Biochemist: The target is a ferredoxin from Bacillota, with this sequence: MVETIQNCEAVCEHMTTHLKHRYDIHYRVRQLQFLRDCADICGLTAKFIARNSCFAKQAATLCAYICEVCGAECARFPDAESQSCAQICMHCARECRAFVIM

The starting minibinder reads: SELERLKGQRAEVLALIAIDEKELNGYLNKIYALKAEEDAAEEEDPALAQEIYDTFKDAFRVLMIDNKHQDRLERIERRIAEVEAELAA

Backbone model:
């Protein structure tokens, strides 16, 4: 669970670097924005879960939301990197929602 | 005493964390309500989607503030444990 969220953080961070070098970056502004937000909340959520924070479930709720939004945006683009990121984000969102109901 | 000062600082930061929780829950409740409205809509509503995202950004800001308060609390509790150990020796 924490490992899944940390992996999503890393994939989203890598994607922001990948997009900056793409010829079509001007069509990816929303994707870039969501990737940055997703990476940031994933990092914070993993910390809160690991330290048993009383806010861990609230962080995971926000993480699930942005991972779904980010995954949906990534899925709009045909490149393999975006499609792979979409799947990783959707998987992370499912893990975050499972954590919230525990 | 140093222990009394530290316990006062701990009480202060715990009060800040309680404020963070209240604000965070307010934003989360707003996100849930807006999301339910979006899910019920037959058509996409870009203005509604933007409001949800803006509310997410507000909630995330509160989490970042809370993370700083949690870090401060950890430092205070570690120092309290050190002082209590010194007094028990």
């Amino acid at each position: 669970m924490v490992e899944t969220i940390q992996n999503c953080e890393a994939v989203c961070e890598h994607m922001t670097t990948h997009l900056k070098h793409r010829y079509d970056i001007h069509y990816r502004v929303r994707q870039l924005q969501f990737l940055r937000d997703c990476a940031d909340i994933c990092g914070l959520t993993a910390k809160f879960i690991a330290r048993n924070s009383c806010f861990a479930k609230q962080a995971a709720t926000l993480c699930a939301y942005i991972c779904e939004v980010c995954g949906a945006e990534c899925a709009r683009f045909p490149d393999a990197e975006s499609q792979s990121c979409a799947q990783i984000c959707m998987h992370c969102a499912r893990e975050c929602r499972a954590f919230v109901i525990m | 005493s140093e222990l009394e000062r530290l316990k006062g600082q701990r009480a202060e930061v715990l009060a800040l964390i309680a404020i963070d929780e209240k604000e965070l829950n307010g934003y989360l409740n707003k996100i849930y309500a807006l999301k339910a409205e979006e899910d019920a809509a037959e058509e996409e509503d870009p203005a509604l989607a933007q409001e949800i995202y803006d509310t997410f950004k507000d909630a995330f800001r509160v989490l970042m503030i809370d993370n700083k308060h949690q870090d401060r609390l950890e430092r205070i509790e570690r120092r309290i444990a050190e002082v209590e150990a010194e007094l028990a020796a």

How does it sit?

Structural biologist: Every structure and binding effect here comes from computation, not measurement. Two binder helices lie against a mostly helical target surface. The first touches target Phe55, Gln58, Thr61 and Leu62. The second covers a hydrophobic strip including target Ile41, Leu44, Phe48 and Leu62, with polar contacts to target Asp37 and Arg51 at either end.

Biochemist: Binder Tyr32, Ala59 and Asp66 touch target Thr61, Leu62 and Phe55, respectively. Does predicted binding rise with Y32R+A59I+D66S?

Structural biologist: No, it is predicted to fall sharply. Binder Arg32 finds no steady partner, Ile59 only grazes target Leu62, and binder Ser66 stays against target Phe55. Isoleucine may fit poorly where alanine sat, but no replacement is isolated.

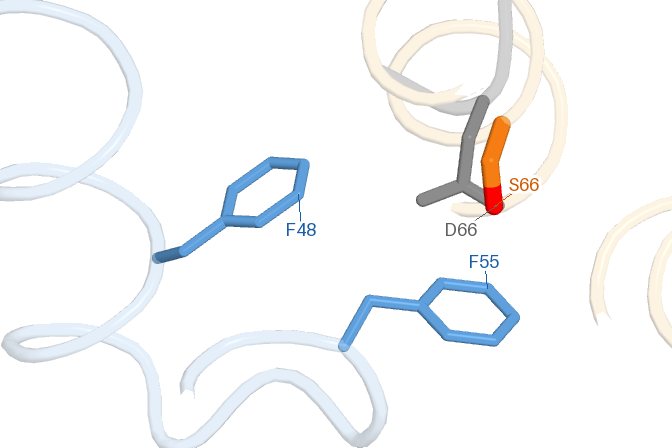
D66S beside target Phe48 and Phe55, with the old side chain gray, the new one orange and target residues blue. These views use one predicted model apiece and draw its polar contacts as dashes; some don't hold up in repeat predictions, and the text doesn't count them.

Biochemist: Binder Asn67 rests on target Leu44 and Phe48 and hydrogen-bonds to target Arg51, which also forms a salt bridge with binder Asp71. Does N67M+D71Y reduce modelled binding?

Structural biologist: Yes, the predicted reduction is large, with no reliable pose. Removing both of the arginine's polar partners is a plausible cause.

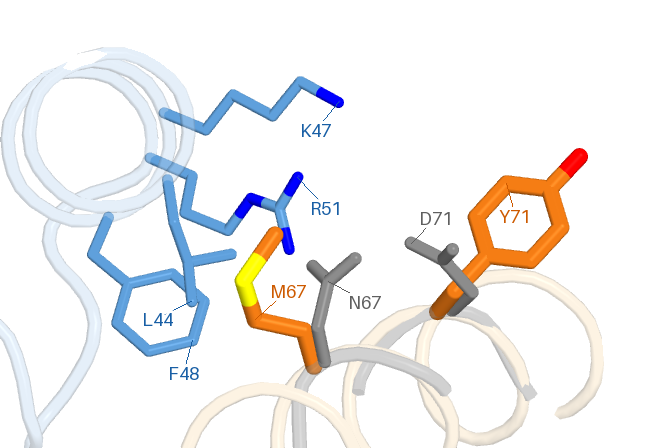
N67M+D71Y laid onto the parent's pose, near target Leu44, Lys47, Phe48 and Arg51.

Biochemist: Binder Tyr53 hydrogen-bonds to target Gln33 and Asp37, while binder Phe60 contacts target Asp40, Ile41 and Leu44. Would Y53D+F60L be expected to raise or lower binding?

Structural biologist: The prediction is that it lowers it, by a lot. Where this mutant sits is uncertain. An aspartate near target Asp37 could repel it, though two aromatic rings also disappear.

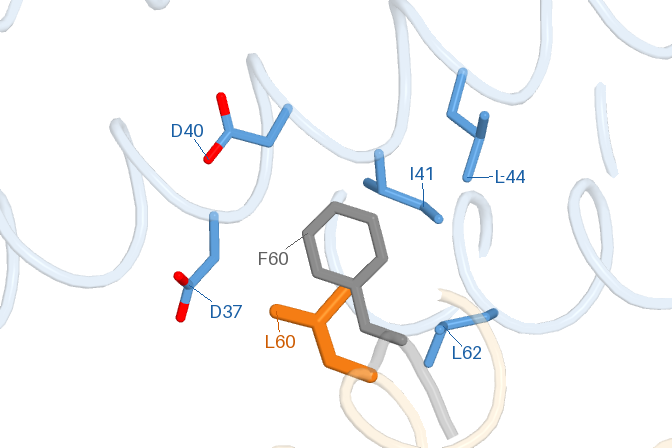
F60L near target Asp37, Asp40, Ile41, Leu44 and Leu62.

Biochemist: Binder Leu24 touches target Gln58, and binder Phe56 lies against target Asp37, Leu62, Tyr65 and Ile66. Is L24W+F56Y deleterious?

Structural biologist: Yes, severely so in the prediction, which settles on no dependable pose. Both side chains grow, so crowding is possible.

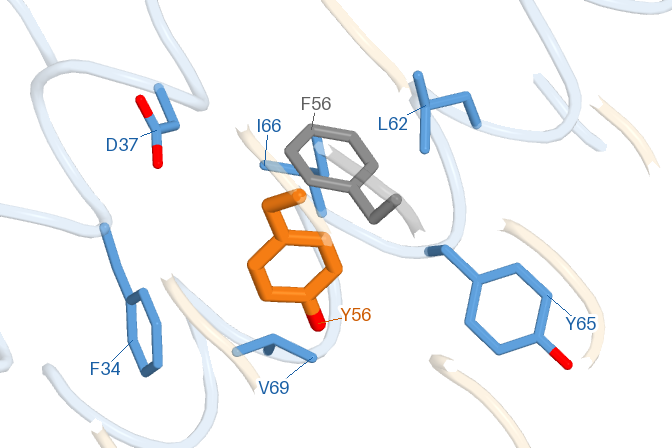
F56Y among target Phe34, Asp37, Leu62, Tyr65, Ile66 and Val69.

Biochemist: Back to binder Tyr32, on target Thr61. Does computed binding rise with Y32Q?

Structural biologist: Yes, it is predicted to rise, and this becomes the parent. Binder Gln32 makes no lasting contact, but binder Leu28 now reaches target Thr61. Perhaps losing the ring lets the first helix settle.

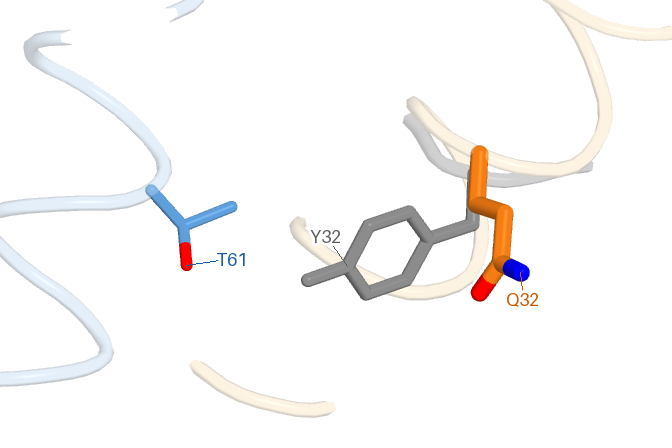
Y32Q beside target Thr61.

Biochemist: With binder Gln32 free of the target, is Q32A predicted to reduce binding?

Structural biologist: No, modelled binding holds, and the parent keeps glutamine. Alanine makes no steady contact either, suggesting the earlier gain came from removing tyrosine.

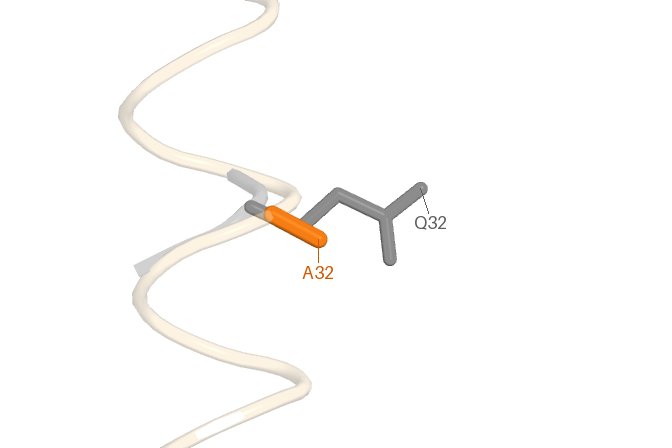
Q32A, with no target residue close enough to draw.

Biochemist: Binder Phe56 touches target Asp37, Leu62, Tyr65 and Ile66; binder Glu74 has no regular partner. Which way would F56M+E74S be expected to move binding?

Structural biologist: Upward, most likely, so both carry forward. Binder Met56 leaves target Asp37 and adds target Val69, while binder Ile31 and Lys35 reach target Tyr65. A flexible chain may suit this hydrophobic patch, although binder Ser74, still out of contact, could contribute.

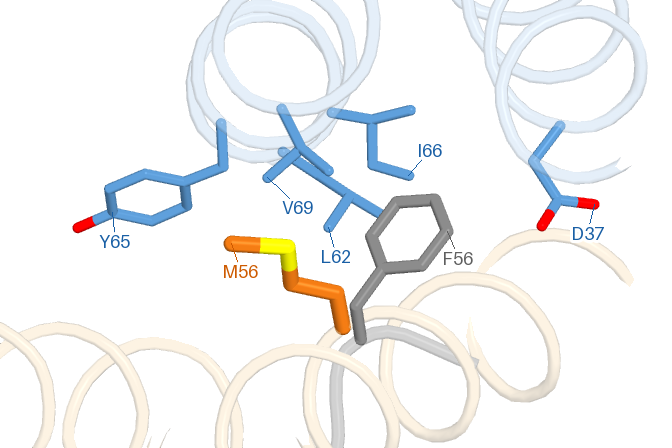
F56M among target Asp37, Leu62, Tyr65, Ile66 and Val69.

Biochemist: Binder Leu24 and Leu28 touch target Gln58. Binder Tyr53 lies on target Phe34 and Val69 and hydrogen-bonds to target Asp37. Is L24F+L28M+Y53W deleterious?

Structural biologist: Yes, the computed loss is large. Binder Phe24 and Met28 both reach target Leu62, and binder Trp53 adds target Ile66 but lacks the hydrogen bond. Extra packing may not repay that loss.

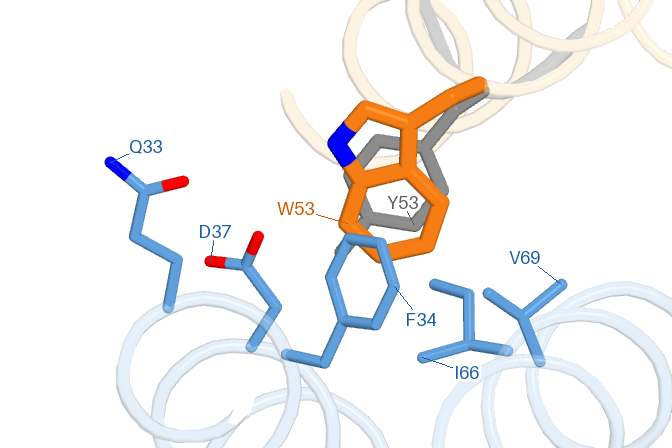
Y53W near target Gln33, Phe34, Asp37, Ile66 and Val69.

Biochemist: Binder Met64 just brushes target Leu44. Does modelled binding rise with M64L?

Structural biologist: No, the prediction stays flat and the parent stands. Leucine's contact is equally faint, as suits a peripheral position.

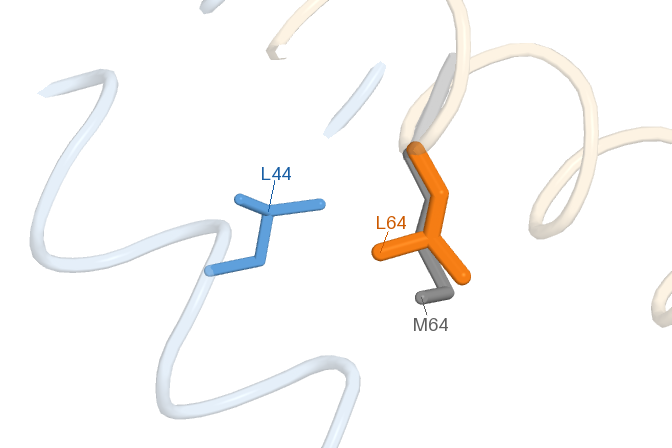
M64L beside target Leu44.

Biochemist: Binder Glu21 rests on target Phe55, binder Tyr53 bonds to target Asp37, and binder Gln70 skims target Cys54 and Phe55. Does E21Q+Y53F+Q70L reduce computed binding?

Structural biologist: Yes, predicted binding drops steeply. Binder Gln21 gains hydrogen bonds with target Cys54 and Gln58, and binder Leu70 meets target Phe55. But binder Phe53 has no hydroxyl and loses target Asp37. That bond is again a suspect, though unproven.

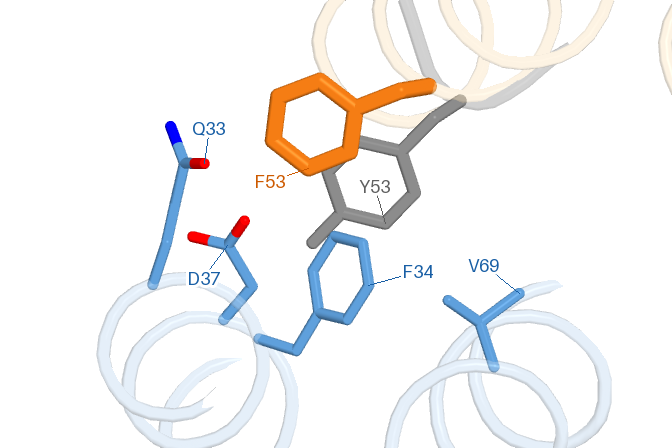
Y53F near target Gln33, Phe34, Asp37 and Val69.

Biochemist: Binder Met56 sits in the patch around target Tyr65, binder Asp66 on target Phe55, and binder Asn67 bonds to target Arg51. Would M56F+D66Y+N67D be predicted to raise or lower binding?

Structural biologist: It is expected to lower it, though less drastically. Binder Asp67 forms salt bridges with target Lys47 and Arg51, and binder Tyr66 adds target Phe48. Binder Phe56 trades target Val69 for Asp37. The rings, or a charge beside hydrophobic residues, may outweigh the new bridges.

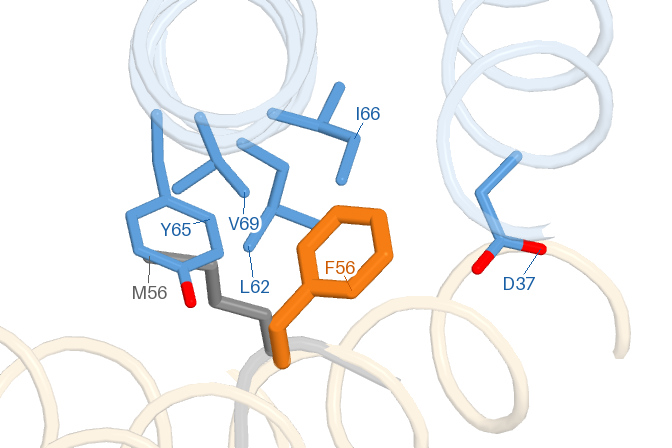
M56F among target Asp37, Leu62, Tyr65, Ile66 and Val69.

Biochemist: Binder Phe60 covers target Asp40, Ile41, Leu44 and Leu62. Binder Leu63 touches target Leu44, Phe48 and Ala59, and binder Asp66 touches target Phe55. Is F60L+L63I+D66A deleterious?

Structural biologist: No, it is predicted to be advantageous, and becomes the parent. Binder Leu60 contacts target Asp37 and Ile41, binder Ile63 adds target Ile41 and Leu62, and binder Ala66 keeps target Phe55. Shrinking position 60 may make room for isoleucine, while alanine removes a charge beside a ring. The credit is shared, but F60L is evidently tolerable here, unlike in its pairing with Y53D.

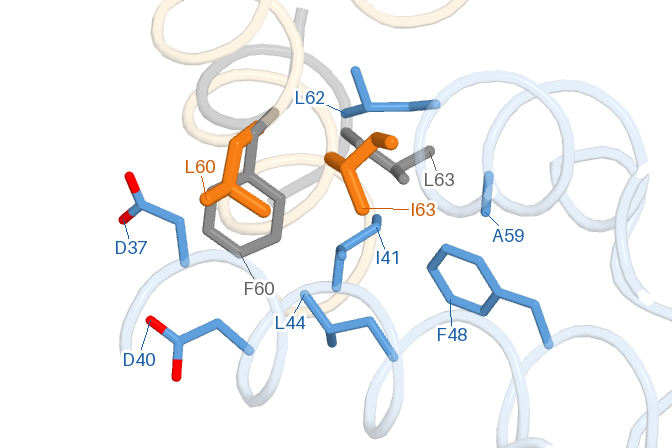
L63I and F60L against target Asp37, Asp40, Ile41, Leu44, Phe48, Ala59 and Leu62.

Biochemist: From those contacts of binder Leu60 and Ala66, does predicted binding rise with L60Q+A66Y?

Structural biologist: No, it falls heavily in the model. Binder Tyr66 spreads over target Phe48, Cys54 and Phe55 and bonds to target Ser53, but binder Gln60 hardly engages anything. A polar amide probably suits target Ile41 poorly; the bulky tyrosine may also interfere.

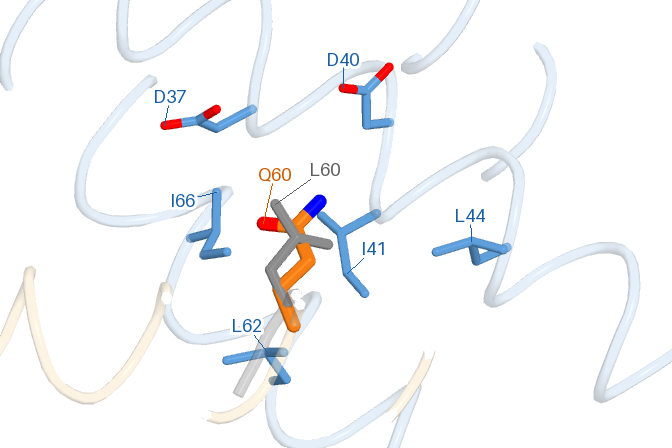
L60Q near target Asp37, Asp40, Ile41, Leu44, Leu62 and Ile66.

Biochemist: Binder Leu24 lies on target Phe55 and Gln58. Binder Gln50 grazes target Arg30, and binder Lys57 grazes target Gln33 and Asp37. Does L24R+Q50E+K57L reduce modelled binding?

Structural biologist: Yes, greatly, by prediction, and no trustworthy pose emerges. Putting a long, charged arginine into a packed position is one possible cause.

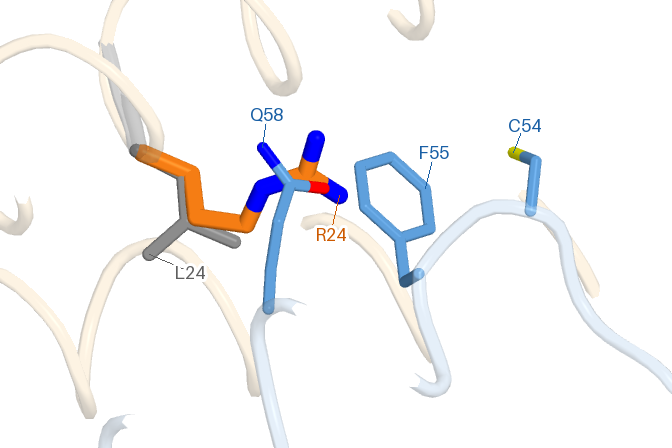
L24R laid onto the parent's pose, near target Cys54, Phe55 and Gln58.

Biochemist: In this parent, binder Met64 touches target Asp40. Would M64L be expected to raise or lower binding here?

Structural biologist: Neither; it is predicted to leave binding unchanged, so methionine stays. Leucine contacts target Leu44 instead, apparently an even trade.

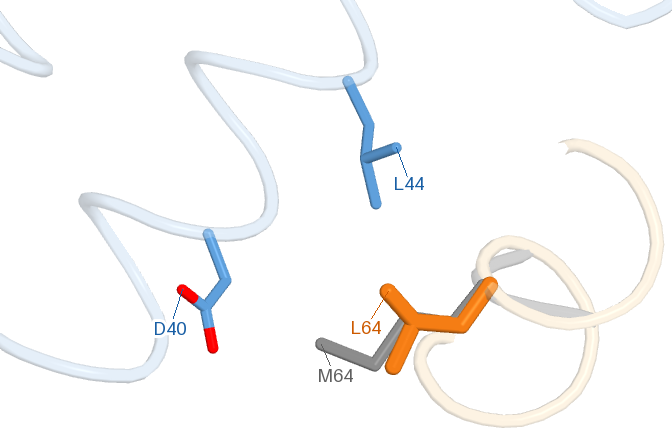
M64L near target Asp40 and Leu44.

Biochemist: Binder Ala66 rests on target Phe55. Is A66M deleterious?

Structural biologist: No, it is predicted to be neutral and is not kept. Methionine touches the same ring, while binder Ile63 loses target Ile41. Extra length seems to buy nothing.

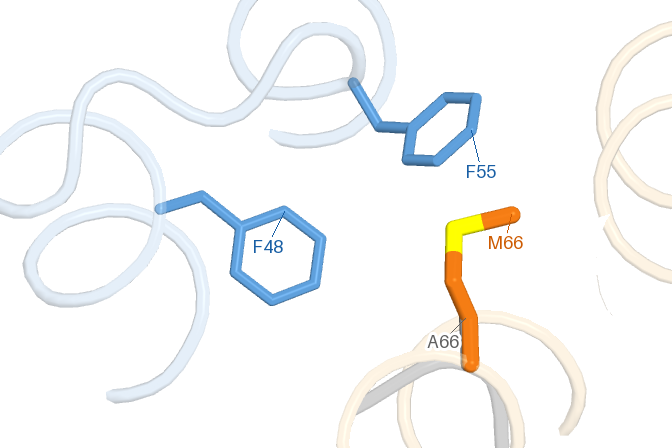
A66M beside target Phe48 and Phe55.

Biochemist: Binder Glu21 and Leu24 both meet target Phe55, and binder Lys57 lightly touches target Gln33 and Asp37. Does computed binding rise with E21R+L24Y+K57G?

Structural biologist: No, a large fall is expected. Binder Arg21 keeps target Phe55, binder Tyr24 leaves it for target Leu62 and the backbone of target Gln58, and binder Gly57 has no steady contact. The ring may disturb the packing, and glycine can destabilize a helix.

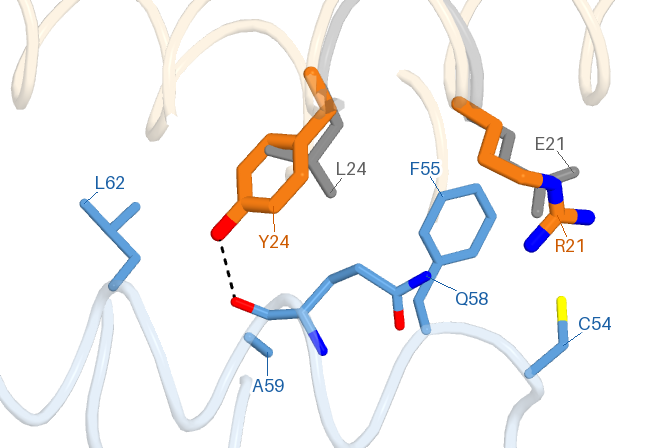
L24Y and E21R near target Cys54, Phe55, Gln58, Ala59 and Leu62.

Biochemist: Returning to binder Ala66 on target Phe55, is A66V predicted to reduce binding?

Structural biologist: No, computed binding holds, and alanine stays. Valine adds target Phe48, but binder Asn25 loses its hydrogen bond to target Gln58, perhaps cancelling the gain.

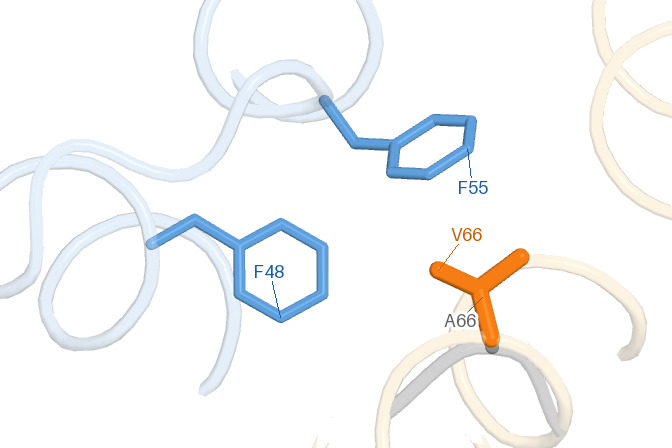
A66V beside target Phe48 and Phe55.

Biochemist: Binder Ile63 contacts target Ile41, Leu44, Phe48, Ala59 and Leu62. Would I63K be expected to raise or lower binding?

Structural biologist: It is predicted to lower it drastically; the mutant cannot be placed with confidence. Burying a charge among those hydrophobic side chains is probably too costly.

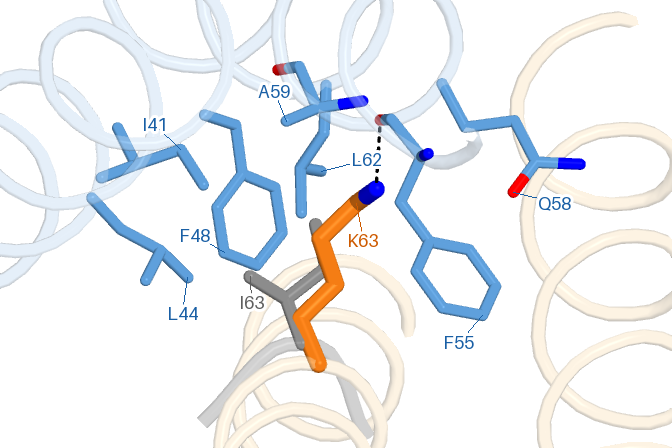
I63K among target Ile41, Leu44, Phe48, Phe55, Gln58, Ala59 and Leu62.

Biochemist: Which design comes out best?

Structural biologist: The one carrying Y32Q+F56M+F60L+L63I+D66A+E74S, with a confidently modelled interface and far better predicted binding than the start: SELERLKGQRAEVLALIAIDEKELNGYLNKIQALKAEEDAAEEEDPALAQEIYDTMKDALRVIMIANKHQDRLSRIERRIAEVEAELAA

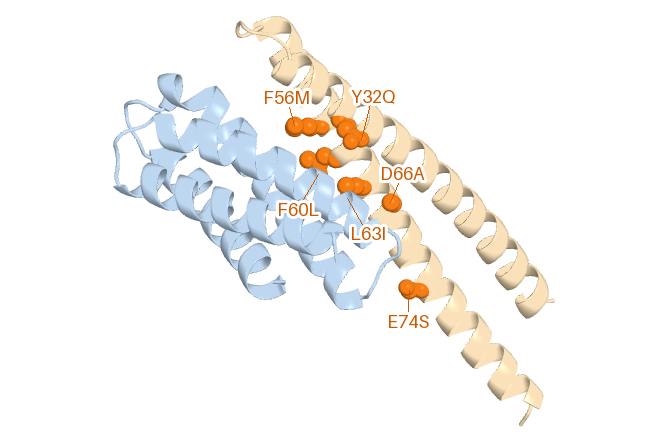
The final complex, with the target pale blue, the binder pale orange and side chains that differ from the start as orange spheres.

Biochemist: So what does this target want from a binder?

Structural biologist: The predictions favor a nonaromatic hydrophobic center: binder Ile63 among target Ile41, Leu44 and Phe48, binder Leu60 beside it, and binder Met56 against target Leu62, Tyr65 and Val69. On the first helix, binder Leu24 and Leu28 cover the stretch from target Phe55 to Leu62. Polar partners flank the center, with binder Tyr53 bonding to target Asp37, and binder Asn67 and Asp71 holding target Arg51.

Binder position 66 accepts alanine, valine or methionine, 64 accepts methionine or leucine, and 32 does better with glutamine or alanine than tyrosine. The clearest thing to avoid is a buried charge at 63. Mutants that enlarge binder residue 24, replace Tyr53, make 60 polar, put tyrosine at 66 or strip target Arg51 of its partners also fare badly, though each carries several replacements, so those warnings are less certain.